Single replacements in an antibody Fv designed against a Leptospira thioesterase-like protein

The target is a thioesterase-like protein from Leptospira: MNSQLKEFTYEIPVLWSQCDPNGHLNVGNFQVFLHEGRMVALEEAGFSYEKMREENIGPMILRSETDYKAEIRYPEAVIVITSFGELKGSRCKIFQKLIRKSDGKIACESVSDCILFDFSKKRPWKYPDSLLVAFGAK

The starting binder is an antibody Fv with heavy and light variable domains: VH: EVQLVQSGAEVKKPGASVKVSCKASGYTHKRYFIHWVRQAPGQGLEWIGYISADYGKPTYRRKFQGRVTMTADTSTSTVYMELSSLRSEDTAVYYCARHYGGNYYLQYWGQGTLVTVSS VL: DVQVTQSPSSLSASVGDRVTITCRSSQSLRSLFGNNYLSWYLHKPGKAPQLLIYEASNRASGVPDRFSGSGSGTDFTLTISSLQPEDFATYYCQQDYDLRLTFGQGTKVEIK

Backbone model:
């Protein structure tokens, strides 16, 4: 059995309005796709936006690093692959790839340092075991 | 578990075509690519190309461009590789293979299909 | 395309020997995640290739611990710590930097 991290996937079409006049995806929209992928991954892992609001707990990105490895051109669809790892207490790393659907090329790799924050108590919130299981970390 | 089962051995004459099938079964991810790799007698492994199983869009190694056609039938979970204008040097065992997850190393391999090209 | 080159092309060894095979890439295979897009395969006549090592250093499921992978960037090594009778085979490295895969030329490990 492989001990690989759980992968969450999400497909997003590239819109013309997200591109420059030459049809190249604007660099800021790479980050939009990464963000959408993170939110879908949390939803699939059982930590929905509604649950976050009810508990007043949310993710905070503390630092991120992104390598832009290939351009994305209209028309295209992007596959966002998201994994959560290196979980310790309230901290984790989020590993993401943006893949061009048309040819499988990795257009972007991104690593983010993240915490879950309890806004009511104004302190970091420790990941529950159920979420660790959903991430494939346990 | 993922299994890849290939069609049986073929004997062909130079100038003919061969079509090899690869049927996937078991657990599969939504997104995967099927690669074709061959080994001629006394040679190493040679990558031929891949096909996106859900789009049916192939990519070929330049050496094979114009002679190879890959197709996919999603209703039967089967991909096909057709090689035309066969030469004696195309005699080889042809494998289909599939990656695991969002990484492209080849975890799952078909049993291989021997294609013999002889006059 | 990214190319990988193996050394040696063949070697002779006895059961119990330590065997080392190297693979060099034409460009760095290191990812932002700290892993490497490099894998190792075992291939015996009449059988499909078998994945041994993925991401340069991780053993695939069911692979004995005598197999280990190391290296980063452009230089990688497969080590068999104590060769067993079933390990006489041809070994291939392969880059998976993207979907256009390339294999090393192979290293045949033969009985001395």

Binder residues carry the prefix H: or L:, target residues have none, and numbering is sequential along each chain. The site spans several target strands and the loop from Lys101 to Ile106. CDR-L1 lies across the strands around Glu109 and Val111, while CDR-L3 and the heavy-chain CDRs gather around the loop. All structures and effects on binding come from a prediction model's assessment of the interface, and none is measured.

The first candidate carries L:A60Y, at a CDR-L2 alanine with no consistent target contact. Predicted binding is much weaker than for the starting design, which remains the running best. The model cannot place the variant reliably, and the contacts do not explain the loss.

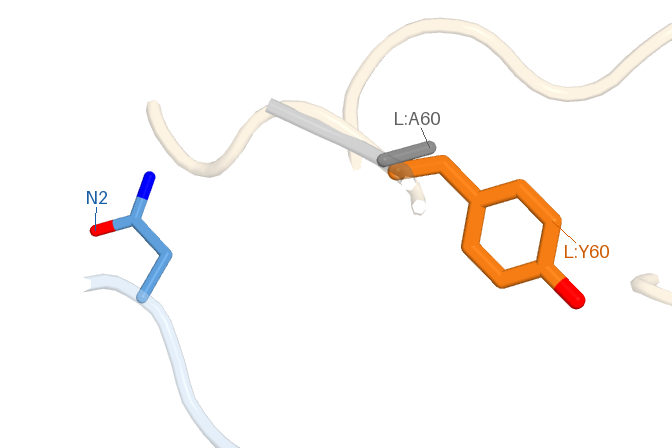
L:A60Y near target Asn2, with the old side chain in gray, the new one in orange and the target in blue. In every panel, a dashed line is a polar contact in that particular model; only those that persist from model to model count as bonds in the text.

L:F33L replaces a CDR-L1 phenylalanine that rests against Phe95, Lys97, Glu109 and Val111. This candidate is less likely to bind, by the model, and no dependable binding geometry emerges. Leucine is still hydrophobic, but probably cannot cover this patch as a broad, flat ring does.

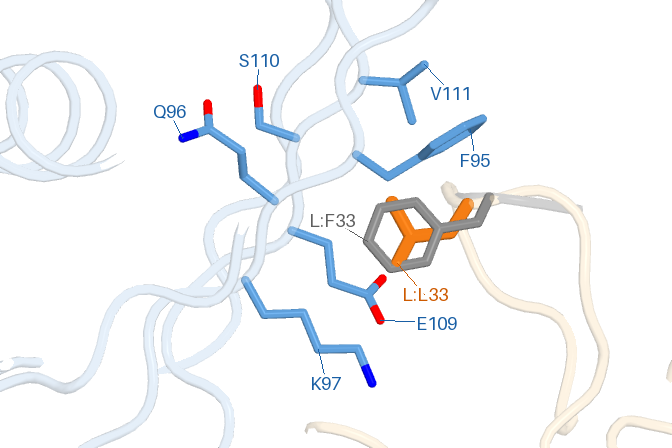
L:F33L beside target Phe95, Lys97, Glu109 and Val111.

In CDR-L3, L:R100I exchanges an arginine that makes no lasting contact with the target. The result is inferior by the score, and its placement on the target is uncertain. No lost contact accounts for this, although an indirect effect on loop shape is possible.

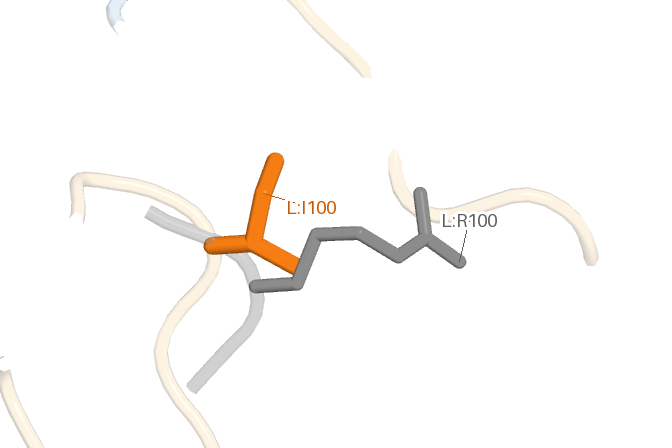
L:R100I, with no target residue near enough to be drawn.

L:L32I alters a CDR-L1 leucine that lies against Glu65, Thr66, Asp67, Glu109, Ser110 and Val111, with its backbone hydrogen-bonded to Glu109. Predicted binding is stronger, and this candidate becomes the running best. Isoleucine keeps the packing with Asp67, Glu109, Ser110 and Val111 but not the hydrogen bond, and L:Leu99 now also reaches Lys105. Because isoleucine branches closer to the backbone, it may fit the strands better or steady the loop, despite touching fewer residues.

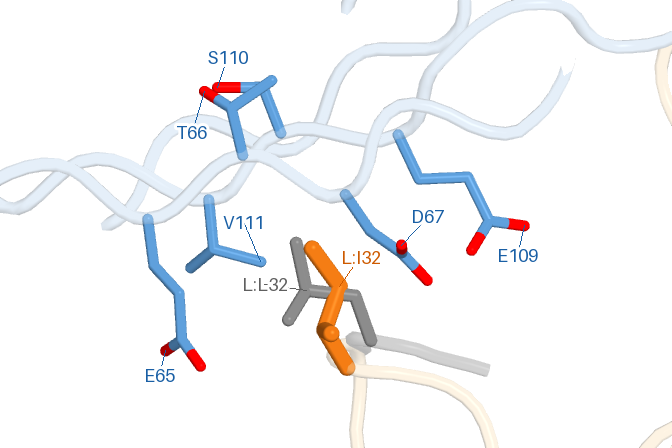
L:L32I with target Glu65 to Asp67 and Glu109 to Val111.

H:Y104F removes the hydroxyl from a CDR-H3 tyrosine that, in the running best, leans on Ile106 and hydrogen-bonds to its backbone. By the model, the candidate is far less likely to bind. It has no well-defined position on the target. Since the ring is retained, the hydroxyl and its hydrogen bond are the likely missing ingredient.

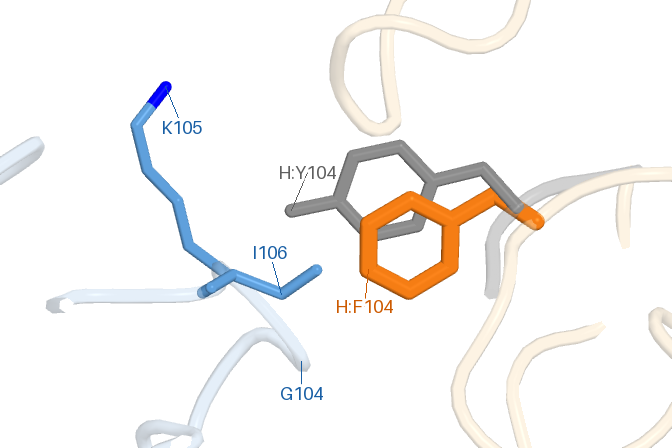
H:Y104F laid onto the earlier design's pose, beside target Gly104, Lys105 and Ile106.

L:F33L is next applied with L:Ile32 in place, where the phenylalanine still covers Phe95, Lys97, Glu109 and Val111. Predicted binding is much weaker than for the running best. The complex is again poorly defined, suggesting that the neighbouring isoleucine does not relieve the need for a ring.

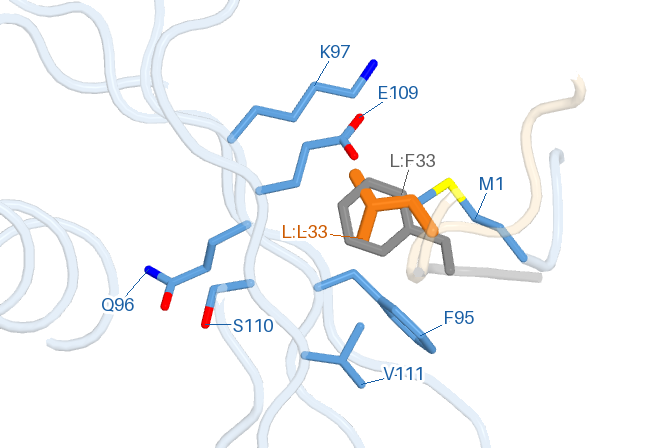
L:F33L with target Met1, Phe95 to Lys97 and Glu109 to Val111.

L:L99H puts histidine in place of a CDR-L3 leucine that touches Gly104 and Lys105. The score ranks this candidate as far inferior, and the model settles on no trustworthy arrangement. A rigid, polar ring may be a poor substitute for leucine against the glycine and the hydrocarbon stem of the lysine.

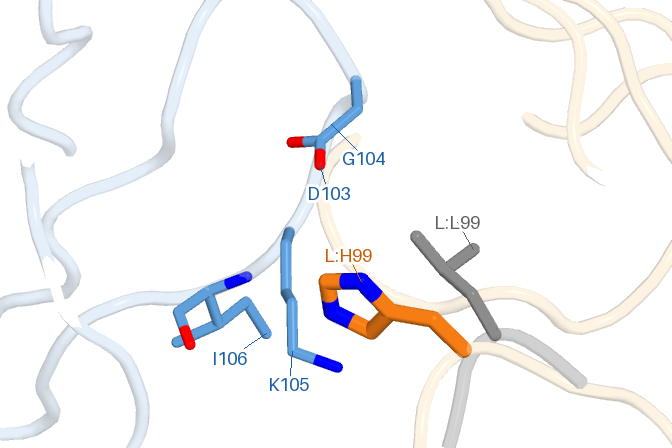
L:L99H overlaid on the earlier design's pose, near target Asp103 to Ile106.

In CDR-H2, H:S52Y changes a serine that hydrogen-bonds to the backbone of Ser102. Binding is predicted to be much weaker, with the docking too uncertain to assign new contacts. Serine must sit close to the target loop to make that bond, so there is probably too little room for tyrosine.

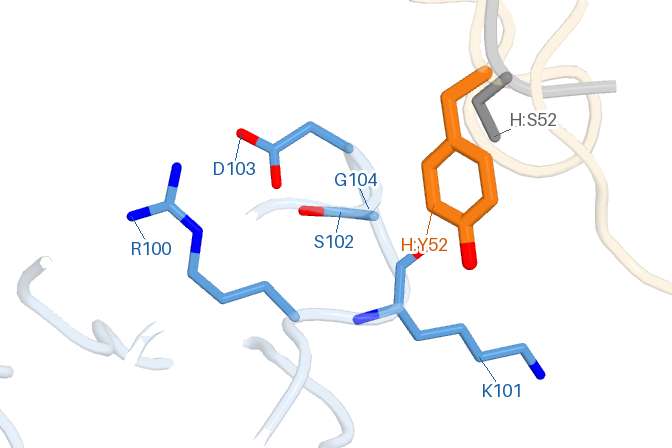
H:S52Y superimposed on the earlier design's pose, with target Arg100 to Gly104.

H:Y104M substitutes methionine for the tyrosine that meets Ile106 through both packing and a hydrogen bond. The model finds this candidate far less likely to bind and gives it no reliable orientation. Methionine offers flexible hydrophobic bulk, which apparently cannot stand in for a hydroxyl held on a rigid ring.

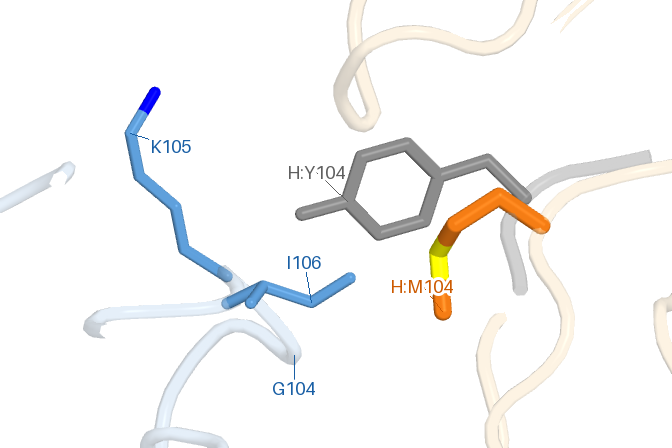
H:Y104M laid onto the earlier design's pose, next to target Gly104 to Ile106.

H:Y104V places valine at the same contact with Ile106. It is far inferior by the score, and its binding mode is unresolved. Valine has no side-chain hydrogen-bond donor and is probably too short to reproduce the tyrosine's packing.

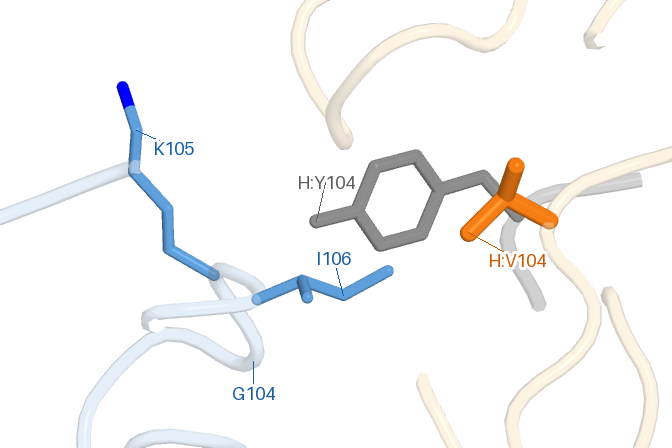
H:Y104V with target Gly104, Lys105 and Ile106.

L:F33Y adds a hydroxyl to the ring that sits on Phe95, Lys97, Glu109 and Val111. Predicted binding is weaker. Tyrosine keeps all of these contacts and adds a hydrogen bond to the backbone of Gln96, so the contacts alone do not explain the decline. Stripping water from the hydroxyl may cost more than the new bond returns.

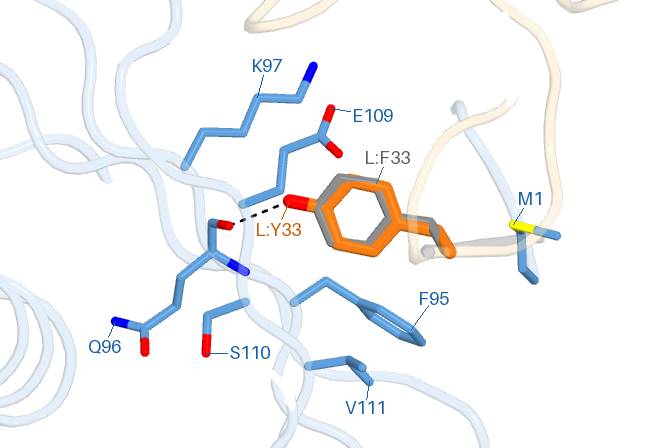
L:F33Y among target Phe95, Gln96, Lys97, Glu109 and Val111.

H:G101I gives a side chain to a CDR-H3 glycine that only grazes Ile81. The candidate is far superior by the score and becomes the running best, carrying L:L32I with it. The new isoleucine nestles against Ile79 and Ile99, and L:Tyr37 gains packing with Glu109. The likely reason is that it fills a space over hydrophobic target side chains that glycine leaves uncovered.

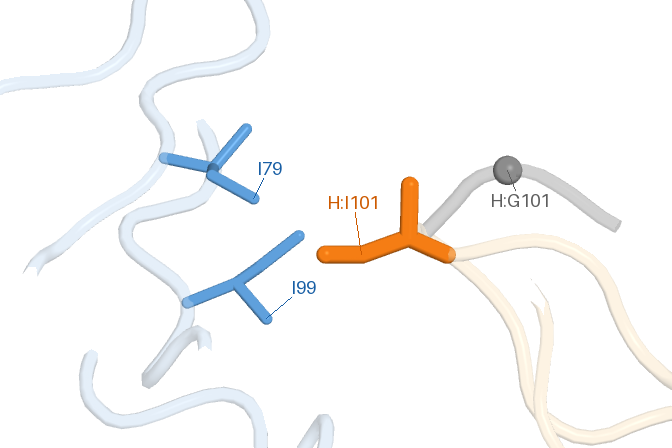
H:G101I beside target Ile79 and Ile99.

On this background, H:Y104W enlarges the aromatic residue that still contacts Ile106 and bonds to its backbone. The candidate is much less likely to bind, by the model. Tryptophan preserves the packing but loses the hydrogen bond, and the salt bridge from L:Asp98 to Lys105 also disappears. Its ring nitrogen probably cannot donate from where the hydroxyl sits, and its bulk may disturb the neighbouring contacts.

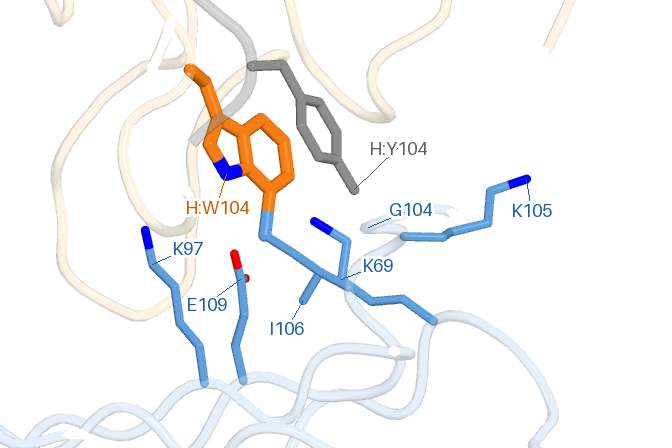
H:Y104W with target Lys69, Lys97, Gly104 to Ile106 and Glu109.

H:Y55W makes the same exchange at a CDR-H2 tyrosine lying along Lys101 and Ser102. Predicted binding is essentially unchanged, and the running best keeps its tyrosine. Tryptophan touches Lys101 alone, which suggests that either ring can supply a suitable face for the lysine side chain.

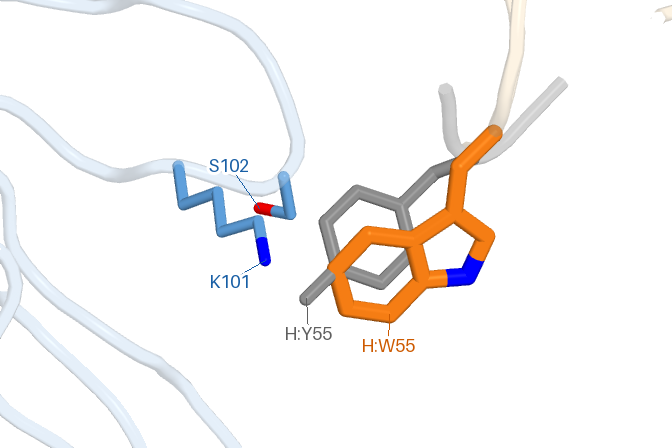
H:Y55W next to target Lys101 and Ser102.

L:I32S introduces a small polar residue where isoleucine now contacts Thr66, Asp67, Glu109 and Val111. By the score, the result is far inferior. Serine touches only Asp67, to which it forms a hydrogen bond. L:Phe33 leaves Phe95 and picks up Glu65 and Asp67, while H:Arg31 parts from Lys101. The nonpolar bulk at L:32 therefore seems to help position the wider interface, a role that a hydrogen bond does not replace.

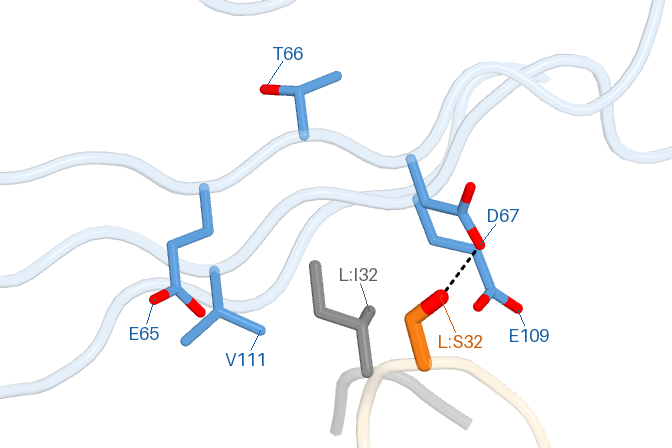
L:I32S with target Glu65, Thr66, Asp67, Glu109 and Val111.

L:L99K swaps the leucine resting on Lys105 for a lysine. Predicted binding is much weaker, and the running best stands. The new side chain still touches Lys105, but H:Asn103 loses its hydrogen bond to Lys97 and H:Arg31 loses contact with Lys101. A positive charge beside Lys105 may be repelled enough to shift the Fv on this lysine-rich surface.

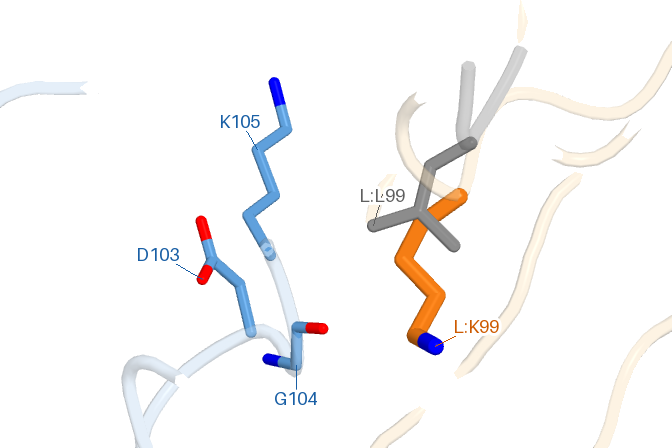
L:L99K near target Asp103, Gly104 and Lys105.

The best design overall combines L:L32I and H:G101I, with a confidently modelled interface and much stronger predicted binding than the start: VH: EVQLVQSGAEVKKPGASVKVSCKASGYTHKRYFIHWVRQAPGQGLEWIGYISADYGKPTYRRKFQGRVTMTADTSTSTVYMELSSLRSEDTAVYYCARHYIGNYYLQYWGQGTLVTVSS VL: DVQVTQSPSSLSASVGDRVTITCRSSQSLRSIFGNNYLSWYLHKPGKAPQLLIYEASNRASGVPDRFSGSGSGTDFTLTISSLQPEDFATYYCQQDYDLRLTFGQGTKVEIK

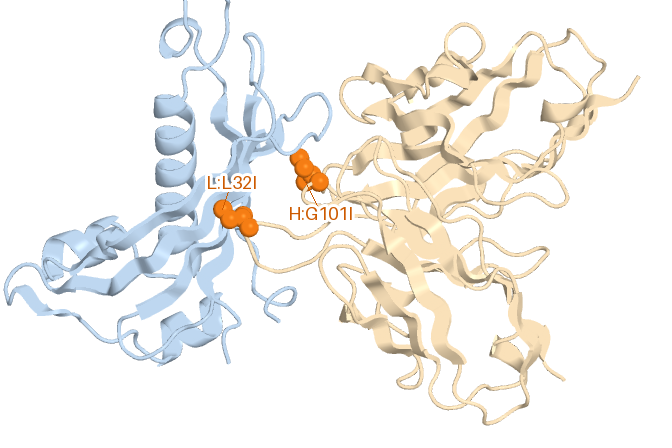
The final complex, with the target in pale blue, the binder in pale orange and the L:L32I and H:G101I side chains as orange spheres.

For this target, the predictions favor closely fitted nonpolar side chains over the strands. Isoleucine at H:101 covers Ile79 and Ile99 and gives the largest predicted gain. Isoleucine at L:32 suits the surface around Asp67, Glu109 and Val111 better than leucine and far better than serine. Beside it, L:33 is best served by phenylalanine against Phe95, Lys97 and Val111, ahead of both leucine and tyrosine.

Along the target loop, the predictions favor tyrosine at H:104 to bond with the Ile106 backbone, a small serine at H:52, and an uncharged leucine at L:99 against Lys105. H:55 accepts either tyrosine or tryptophan. The modelled interface also includes salt bridges from H:Arg31 to Glu11 and L:Asp98 to Lys105, and hydrogen bonds from H:Tyr50 to the Asp103 backbone, H:Gly102 and H:Asn103 to Lys97, and L:Tyr37 to Glu109, although no candidate varies these binder residues.

The predictions argue against losing the hydroxyl at H:104, adding bulk at H:52, and placing polar or positive side chains at L:99. They also disfavor tyrosine at L:60 and isoleucine at L:100, so a position without a steady target contact is not necessarily free to change. At L:32 and L:33, they favor keeping a good nonpolar fit over adding a side-chain hydrogen bond.